Student: The target is the DUF1476 domain-containing protein from Yoonia, or possibly one domain of it: MNTLEERERAFEAKFAHDQEMQFNAIARRNHLLGEWAAALLDKNISETAAYADEIVKVGTAARDDSVILQKLAADLGPRVDGATLHAQMTTLLQEAKAQVLREC

The starting minibinder is: SPEEEKREELIEELDEFSEFLRELLAELDRTGDVDAAREEFRERSRELREKIEDVSEPNKELQYAKILFFLRSWDFRRRLRAQ

Predicted starting complex, target first:
Amino acid sequence: MNTLEERERAFEAKFAHDQEMQFNAIARRNHLLGEWAAALLDKNISETAAYADEIVKVGTAARDDSVILQKLAADLGPRVDGATLHAQMTTLLQEAKAQVLREC
Amino acid sequence: SPEEEKREELIEELDEFSEFLRELLAELDRTGDVDAAREEFRERSRELREKIEDVSEPNKELQYAKILFFLRSWDFRRRLRAQ
């Protein structure tokens, strides 16, 4: 009988090996991150959509998260500290992964 | 090659889809006509999904365009539900 822990580990391993699902989750995370940052910048609905789209394009083309971090830090300035920004990126990635998996 | 040309045409259509959704969102925000927006979205997205399924050898550029197509579709559906 598989333990719950073993089933969860197998599920996470499948997700890690599904490269397309990983890219979808990253793109989704970047969109959500853009929406979060746009709200802190007091952008309206149209401006938020444009900003989120820009974050997706920047982040999805990059080799790692440093490009998005630099962009967000520059745009947000003193509105957030680095620890909050890193925590948000982590939280939204887990949420994006959960969303993508539910849609399979 | 015919397969390469097929992929290039589809990538262009997927780029056009992003612009189509932006315009459809703006129209939805102005009119509040959720049913009309849903039907236009479903028809256009179905056409593109069928073309995506017809490609036997996707390249890296097409895979990226597919990721954006999926993301844009999710965002649009989410906005429909918020109406």

The structures and binding changes we discuss are a model's predictions, not experimental observations.

What happens with the binder replacements V55A/Q63W?

Tutor: This candidate ranks lower than the starting design. Position 55, in a loop, makes no lasting contact with the target as either residue. On helix 3, Q63 also lacks a steady partner, while tryptophan reaches target Q19 and F23. Binder D15 gains a salt bridge to target K57 too. These added contacts don't explain the decline, and the starting design remains the running best.

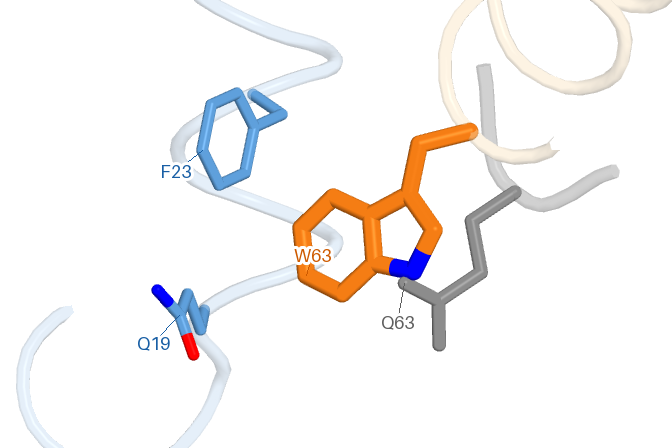
Q63W beside target Q19 and F23, with the old side chain gray, the new one orange and target residues blue. Each close-up shows one of several predicted models, with close polar atoms joined by dashes; the text goes by what most predictions agree on, which may be fewer bonds.

Student: What about L68M/W74S, both on helix 3?

Tutor: That pair is predicted to impair binding severely. L68 only grazes target V56, and methionine rests against target D53. W74 lies against target R28, H31 and L32, whereas serine hydrogen-bonds to target E103 instead. The binder shifts, gaining some packing but losing its K66 salt bridge to target E20 and its R78 hydrogen bond to target H31. Removing the broad tryptophan ring is a plausible cause, though it isn't separated from L68M.

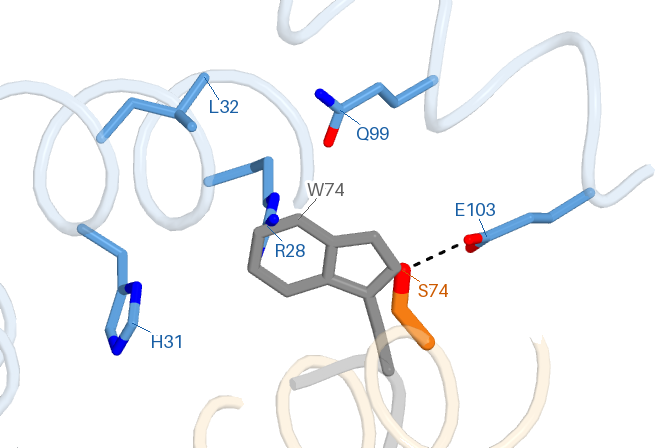
W74S with target R28, H31, L32, Q99 and E103.

Student: How does D75N/R78E fare, further along that helix?

Tutor: It is far less likely to bind, by the model, which finds no reliable placement for it. In the running best, D75 sits near target E35, a like charge, while R78 forms a salt bridge with E35 and a hydrogen bond to target H31. Asparagine removes one negative charge, but glutamate adds another where a positive one was paired, which probably disfavors the complex.

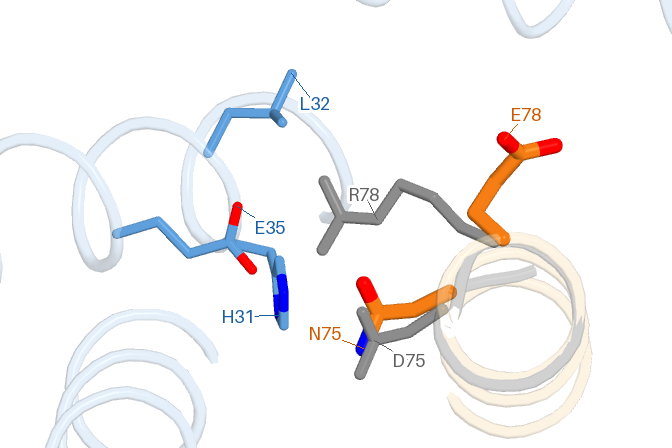
R78E and D75N, overlaid on the earlier design's pose, with target H31, L32 and E35.

Student: And I67L on its own?

Tutor: It ranks lower. I67, on helix 3, leans against target F23; leucine keeps that contact and adds target A27. Meanwhile binder R72 ends up near target K57, another positive charge. The two side chains are equally large but branch differently, so shape may matter more here than additional contact.

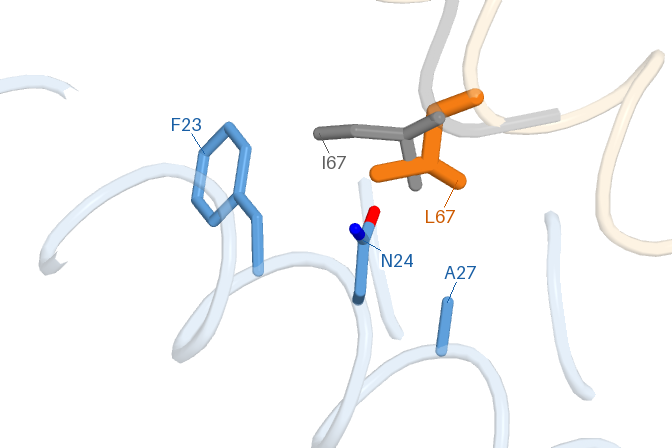
I67L with target F23, N24 and A27.

Student: What does I67F/D75N do?

Tutor: It is predicted to be highly damaging. Phenylalanine touches target F23 and A27, and N75 lies against target H31 and hydrogen-bonds to it. Binder W74 gains target Q99, but binder L71 loses target H31, and the salt bridge from binder K66 to target E20 goes. The larger ring may disturb how the helix sits, although either replacement could be responsible.

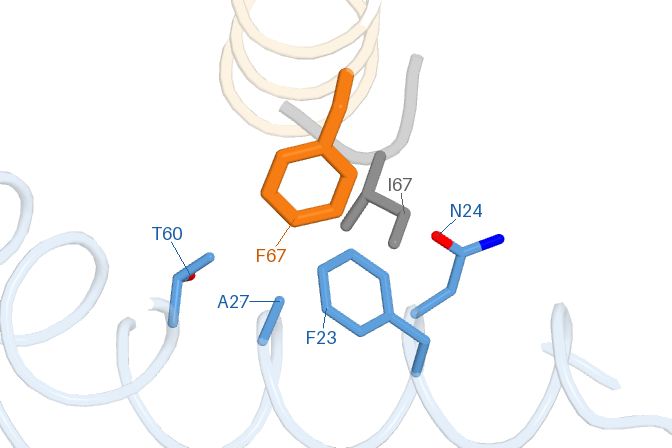
I67F with target F23, N24, A27 and T60.

Student: How about Y64F/L71P, both on helix 3?

Tutor: The candidate ranks far lower, with no dependable bound arrangement. Y64 rests on target T60, and phenylalanine removes only its hydroxyl. L71 is more central, nestled among target A27, R28, H31 and V56. Proline lacks the backbone NH that a helix needs for hydrogen bonding, so it is the likelier culprit.

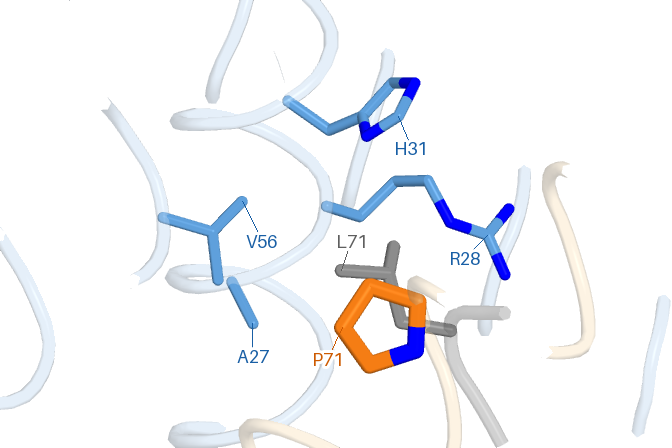
L71P with target A27, R28, H31 and V56.

Student: What is the result for Y64M?

Tutor: It is predicted to be tolerated, ranking about level with the running best, which stays unchanged. Methionine touches target T60 just as tyrosine does. That suggests this contact needs neither an aromatic ring nor a hydroxyl.

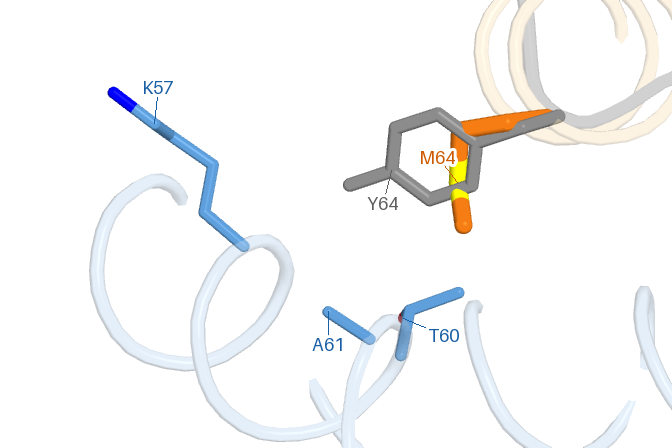
Y64M with target K57, T60 and A61.

Student: And L71F/D75N?

Tutor: By the model, that candidate is much less likely to bind. It has no trustworthy placement, so there are no new contacts to read. A rigid phenyl ring may fit poorly in leucine's space between target A27, R28, H31 and V56, but the asparagine replacing D75 near target E35 could also contribute.

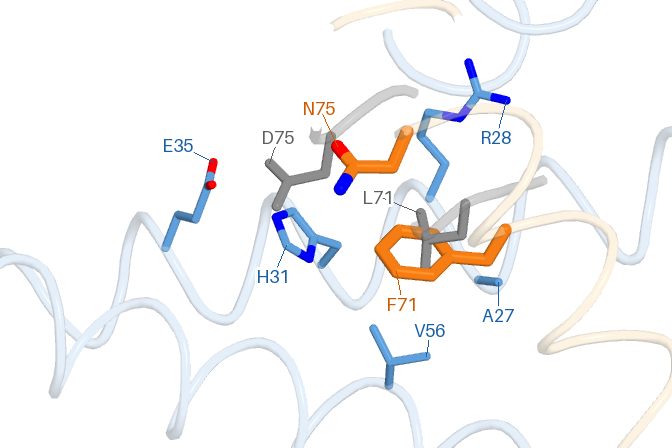
L71F and D75N with target A27, R28, H31, E35 and V56.

Student: What if the pair is L71F/D75E?

Tutor: A large impairment of binding is predicted here too, again without a convincing complex. Glutamate keeps the negative charge at 75 and could carry it closer to target E35. The shared L71F makes crowding at 71 a reasonable suspicion, but neither candidate isolates it.

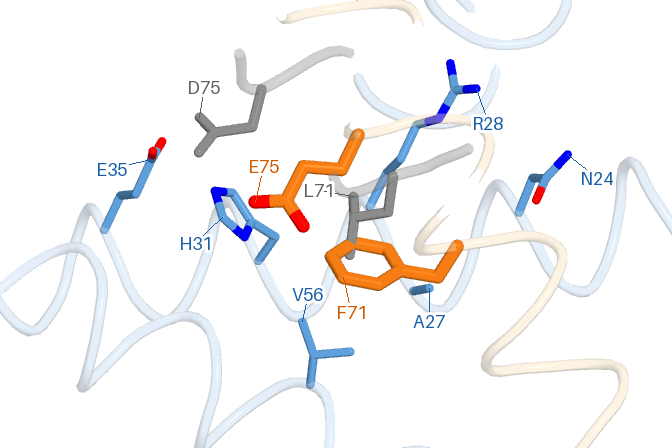
L71F and D75E with target N24, A27, R28, H31, E35 and V56.

Student: Where does F70R/D75S rank?

Tutor: About even with the running best, so it isn't carried forward. F70, on helix 3, just brushes target N24 and R28, and arginine finds no steady partner. Serine trades the like-charge pairing with target E35 for a hydrogen bond to target H31.

The binder also shifts, bringing its R22 against target A49 and A50 and into a salt bridge with target D53. In exchange, it loses the links from its K66 to target E20 and its W74 to target L32, plus its R78 hydrogen bond to target H31. Gains and losses may roughly cancel.

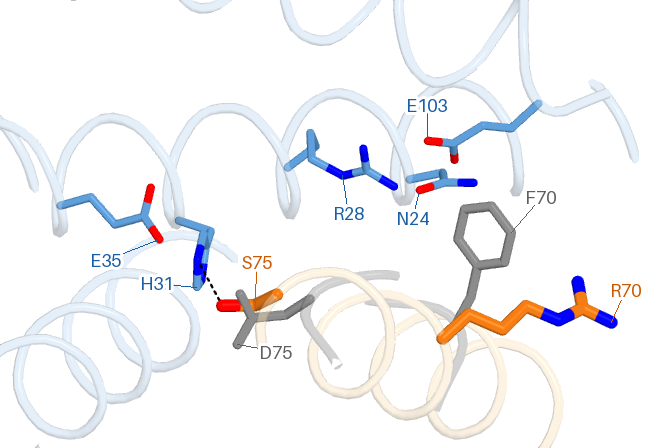
D75S and F70R with target N24, R28, H31, E35 and E103.

Student: What about L71E?

Tutor: The model predicts that it is tolerated, with little change in rank, and the running best stays. Glutamate gives up leucine's contacts with target H31 and V56, but still lies against target A27 and R28 and forms a salt bridge with R28. Binder W74 loses target L32 and gains a hydrogen bond to target E103. Putting a charge into an interface is usually costly, so the neighboring arginine probably compensates.

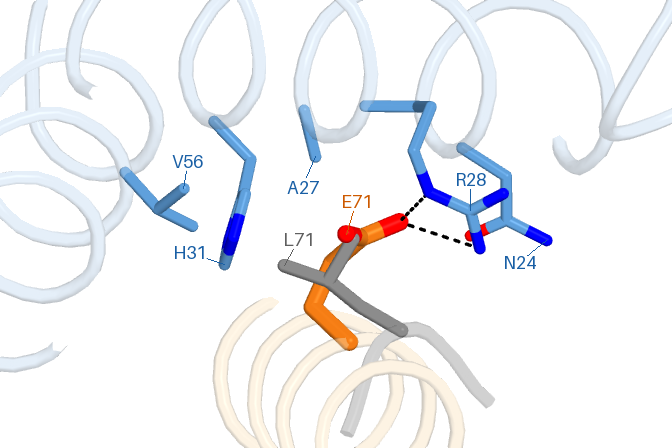
L71E with target N24, A27, R28, H31 and V56.

Student: And glutamate at 74, W74E?

Tutor: That is predicted to be very damaging, and the model cannot place the binder with confidence. As a single replacement, it shows that position 74 matters. Tryptophan spreads across target R28, H31 and L32, a surface that a smaller, charged side chain presumably cannot cover, even with R28 nearby.

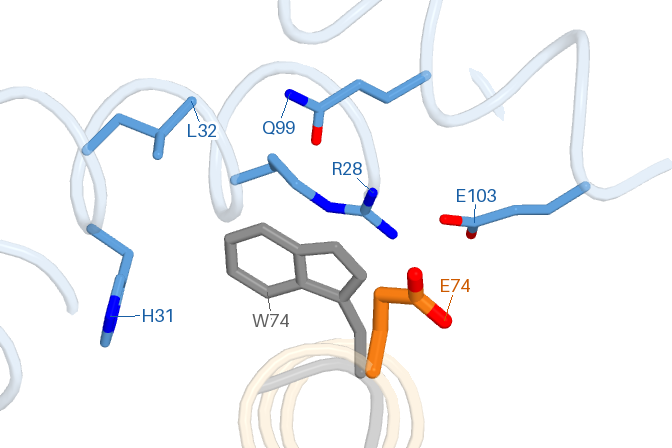
W74E, overlaid on the earlier design's pose, with target R28, H31, L32, Q99 and E103.

Student: How does D29A/I67N turn out?

Tutor: It is less likely to bind, by the model. Position 29, on helix 1, has no stable target contact before or after. N67 keeps target F23 and adds E20, and binder Y64 gains contacts with target F23 and T60. However, binder L71 loses target H31, and binder R72 approaches the like-charged target K57. Polar asparagine may be a poorer partner for the F23 ring, though D29A's share is unknown.

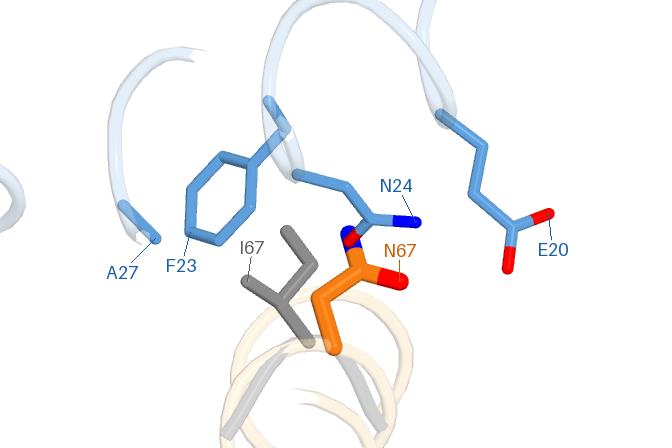
I67N with target E20, F23, N24 and A27.

Student: What about W74D/R78Y?

Tutor: It ranks much lower, and no credible complex emerges. Aspartate removes the ring that covers target R28, H31 and L32, while tyrosine cannot reproduce arginine's salt bridge to target E35. Either loss might be enough.

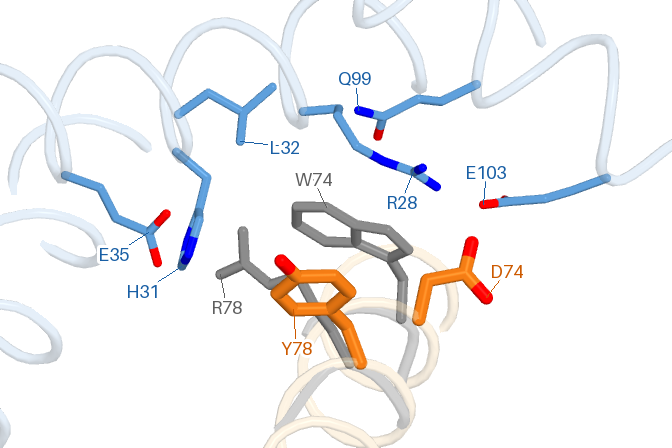
W74D and R78Y, overlaid on the earlier design's pose, with target R28, H31, L32, E35, Q99 and E103.

Student: What does R78Q do alone?

Tutor: It is predicted to impair binding greatly, leaving the binder's placement uncertain. Arginine engages both target H31 and E35. Glutamine can still hydrogen-bond, but it is shorter and neutral, so the inference is that this position needs charge, reach or both.

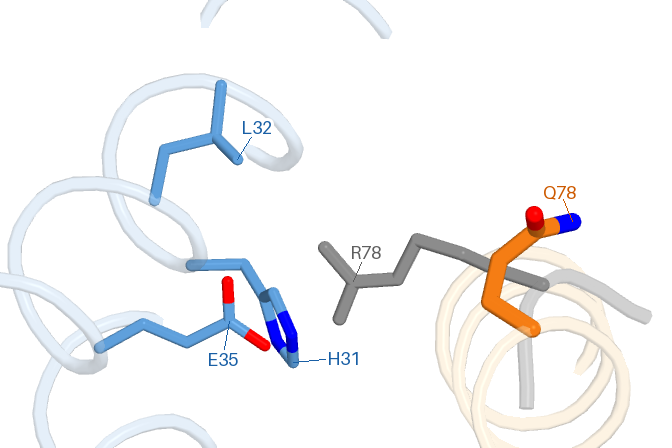
R78Q with target H31, L32 and E35.

Student: And L71M/R78Y?

Tutor: This candidate is far less likely to bind, by the model, and has no well-defined bound position. Methionine is a flexible, hydrophobic substitute for leucine among target A27, R28, H31 and V56. Since losing R78 is so costly by itself, the result says little about methionine at 71.

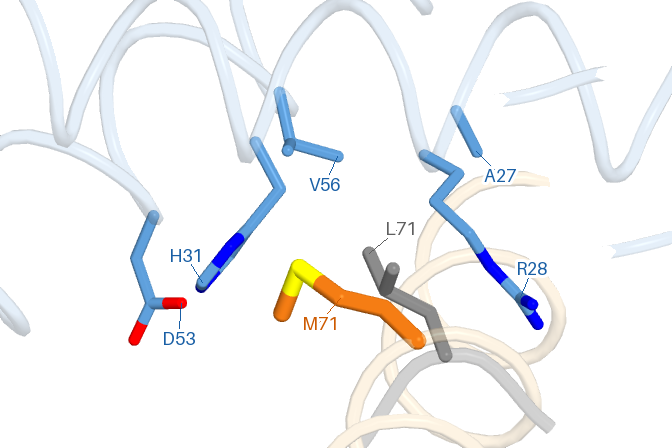
L71M with target A27, R28, H31, D53 and V56.

Student: How does Y64K fare?

Tutor: It ranks higher and becomes the running best. Where tyrosine touches target T60, lysine lies against target F23, probably through the hydrocarbon part of its side chain. The binder repositions, and its I67 gains target E20 and N24. This comes despite binder K66 losing its salt bridge to target E20, binder W74 losing target L32, and binder R22 nearing the positive target K57.

Methionine stays at T60 and makes little difference, so the benefit may come from the new seating around F23 rather than simply from removing the ring.

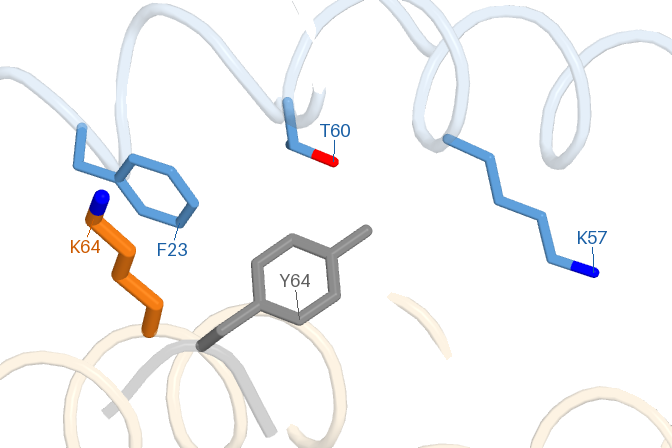
Y64K with target F23, K57 and T60.

Student: With Y64K in place, what about D29E/F70R?

Tutor: The pair is predicted to improve binding, and both replacements join the running best. On helix 1, D29 now just skims target S46. Glutamate, one carbon longer, settles against S46 and hydrogen-bonds to its backbone. Position 70 has no steady target contact as either residue. The extra reach at 29 is the visible explanation, but a contribution from F70R can't be excluded.

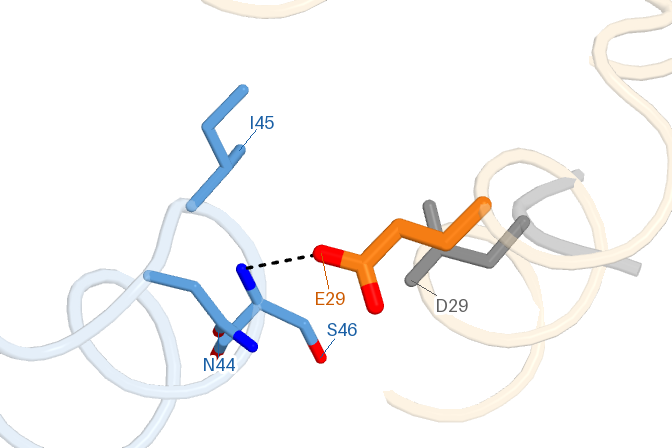
D29E with target N44, I45 and S46.

Student: And R78Q/R79Q on that design?

Tutor: It ranks lower than the running best and isn't kept. Both helix 3 arginines form salt bridges with target E35; R78 also hydrogen-bonds to target H31, and R79 touches target A49. Q78 holds no lasting contact, Q79 only grazes target I45, and binder W74 loses target H31. Leaving E35 without these positive partners probably accounts for much of the decline.

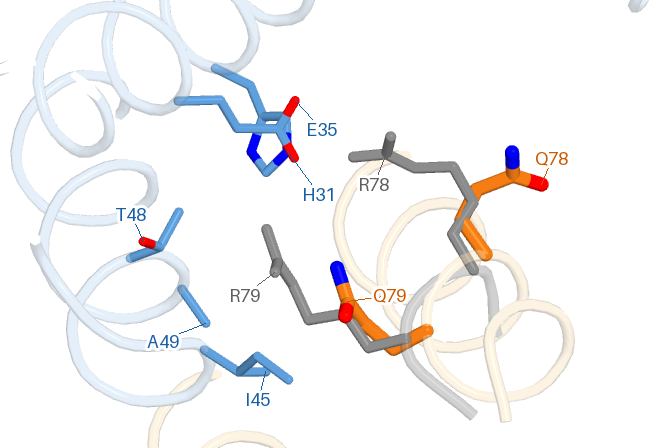
R79Q and R78Q with target H31, E35, I45, T48 and A49.

Student: Which design comes out best overall?

Tutor: The one carrying D29E/Y64K/F70R. It ranks far higher than the starting design, and its interface is predicted with confidence: SPEEEKREELIEELDEFSEFLRELLAELERTGDVDAAREEFRERSRELREKIEDVSEPNKELQKAKILFRLRSWDFRRRLRAQ

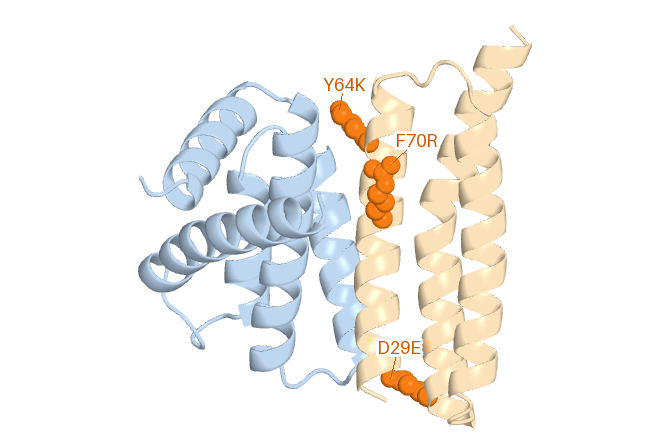
The whole final complex, with the target pale blue, the binder pale orange and the side chains that differ from the start as orange spheres.

Student: So what does this target want from a binder?

Tutor: The predictions favor an interface carried mainly by binder helix 3. They want a broad aromatic side chain, W74, over target R28 and H31, and a long positive one, R78, reaching target H31 and E35. Binder R79 also pairs with target E35, and binder R72 with target D53.

Around target F23, they favor lysine at binder position 64 and isoleucine at 67, with L68 alongside. Leucine suits position 71, among target A27, R28, H31 and V56, although glutamate paired with R28 does about as well. From helix 1, binder E29 reaches the backbone of target S46, supported by L25 against the same residue, while binder S18 hydrogen-bonds to target K57.

The predictions argue against shrinking W74 or making it acidic, neutralizing or reversing R78, and replacing I67, even with leucine. Proline and phenylalanine at 71 look risky, though both appear only alongside other replacements. Binder D75 stays despite its acidic neighbor, target E35, and hydrogen-bonds to target H31 in the final design; no candidate replacing it ranks higher. Neither removing an apparent repulsion nor adding contacts is enough to ensure better predicted binding.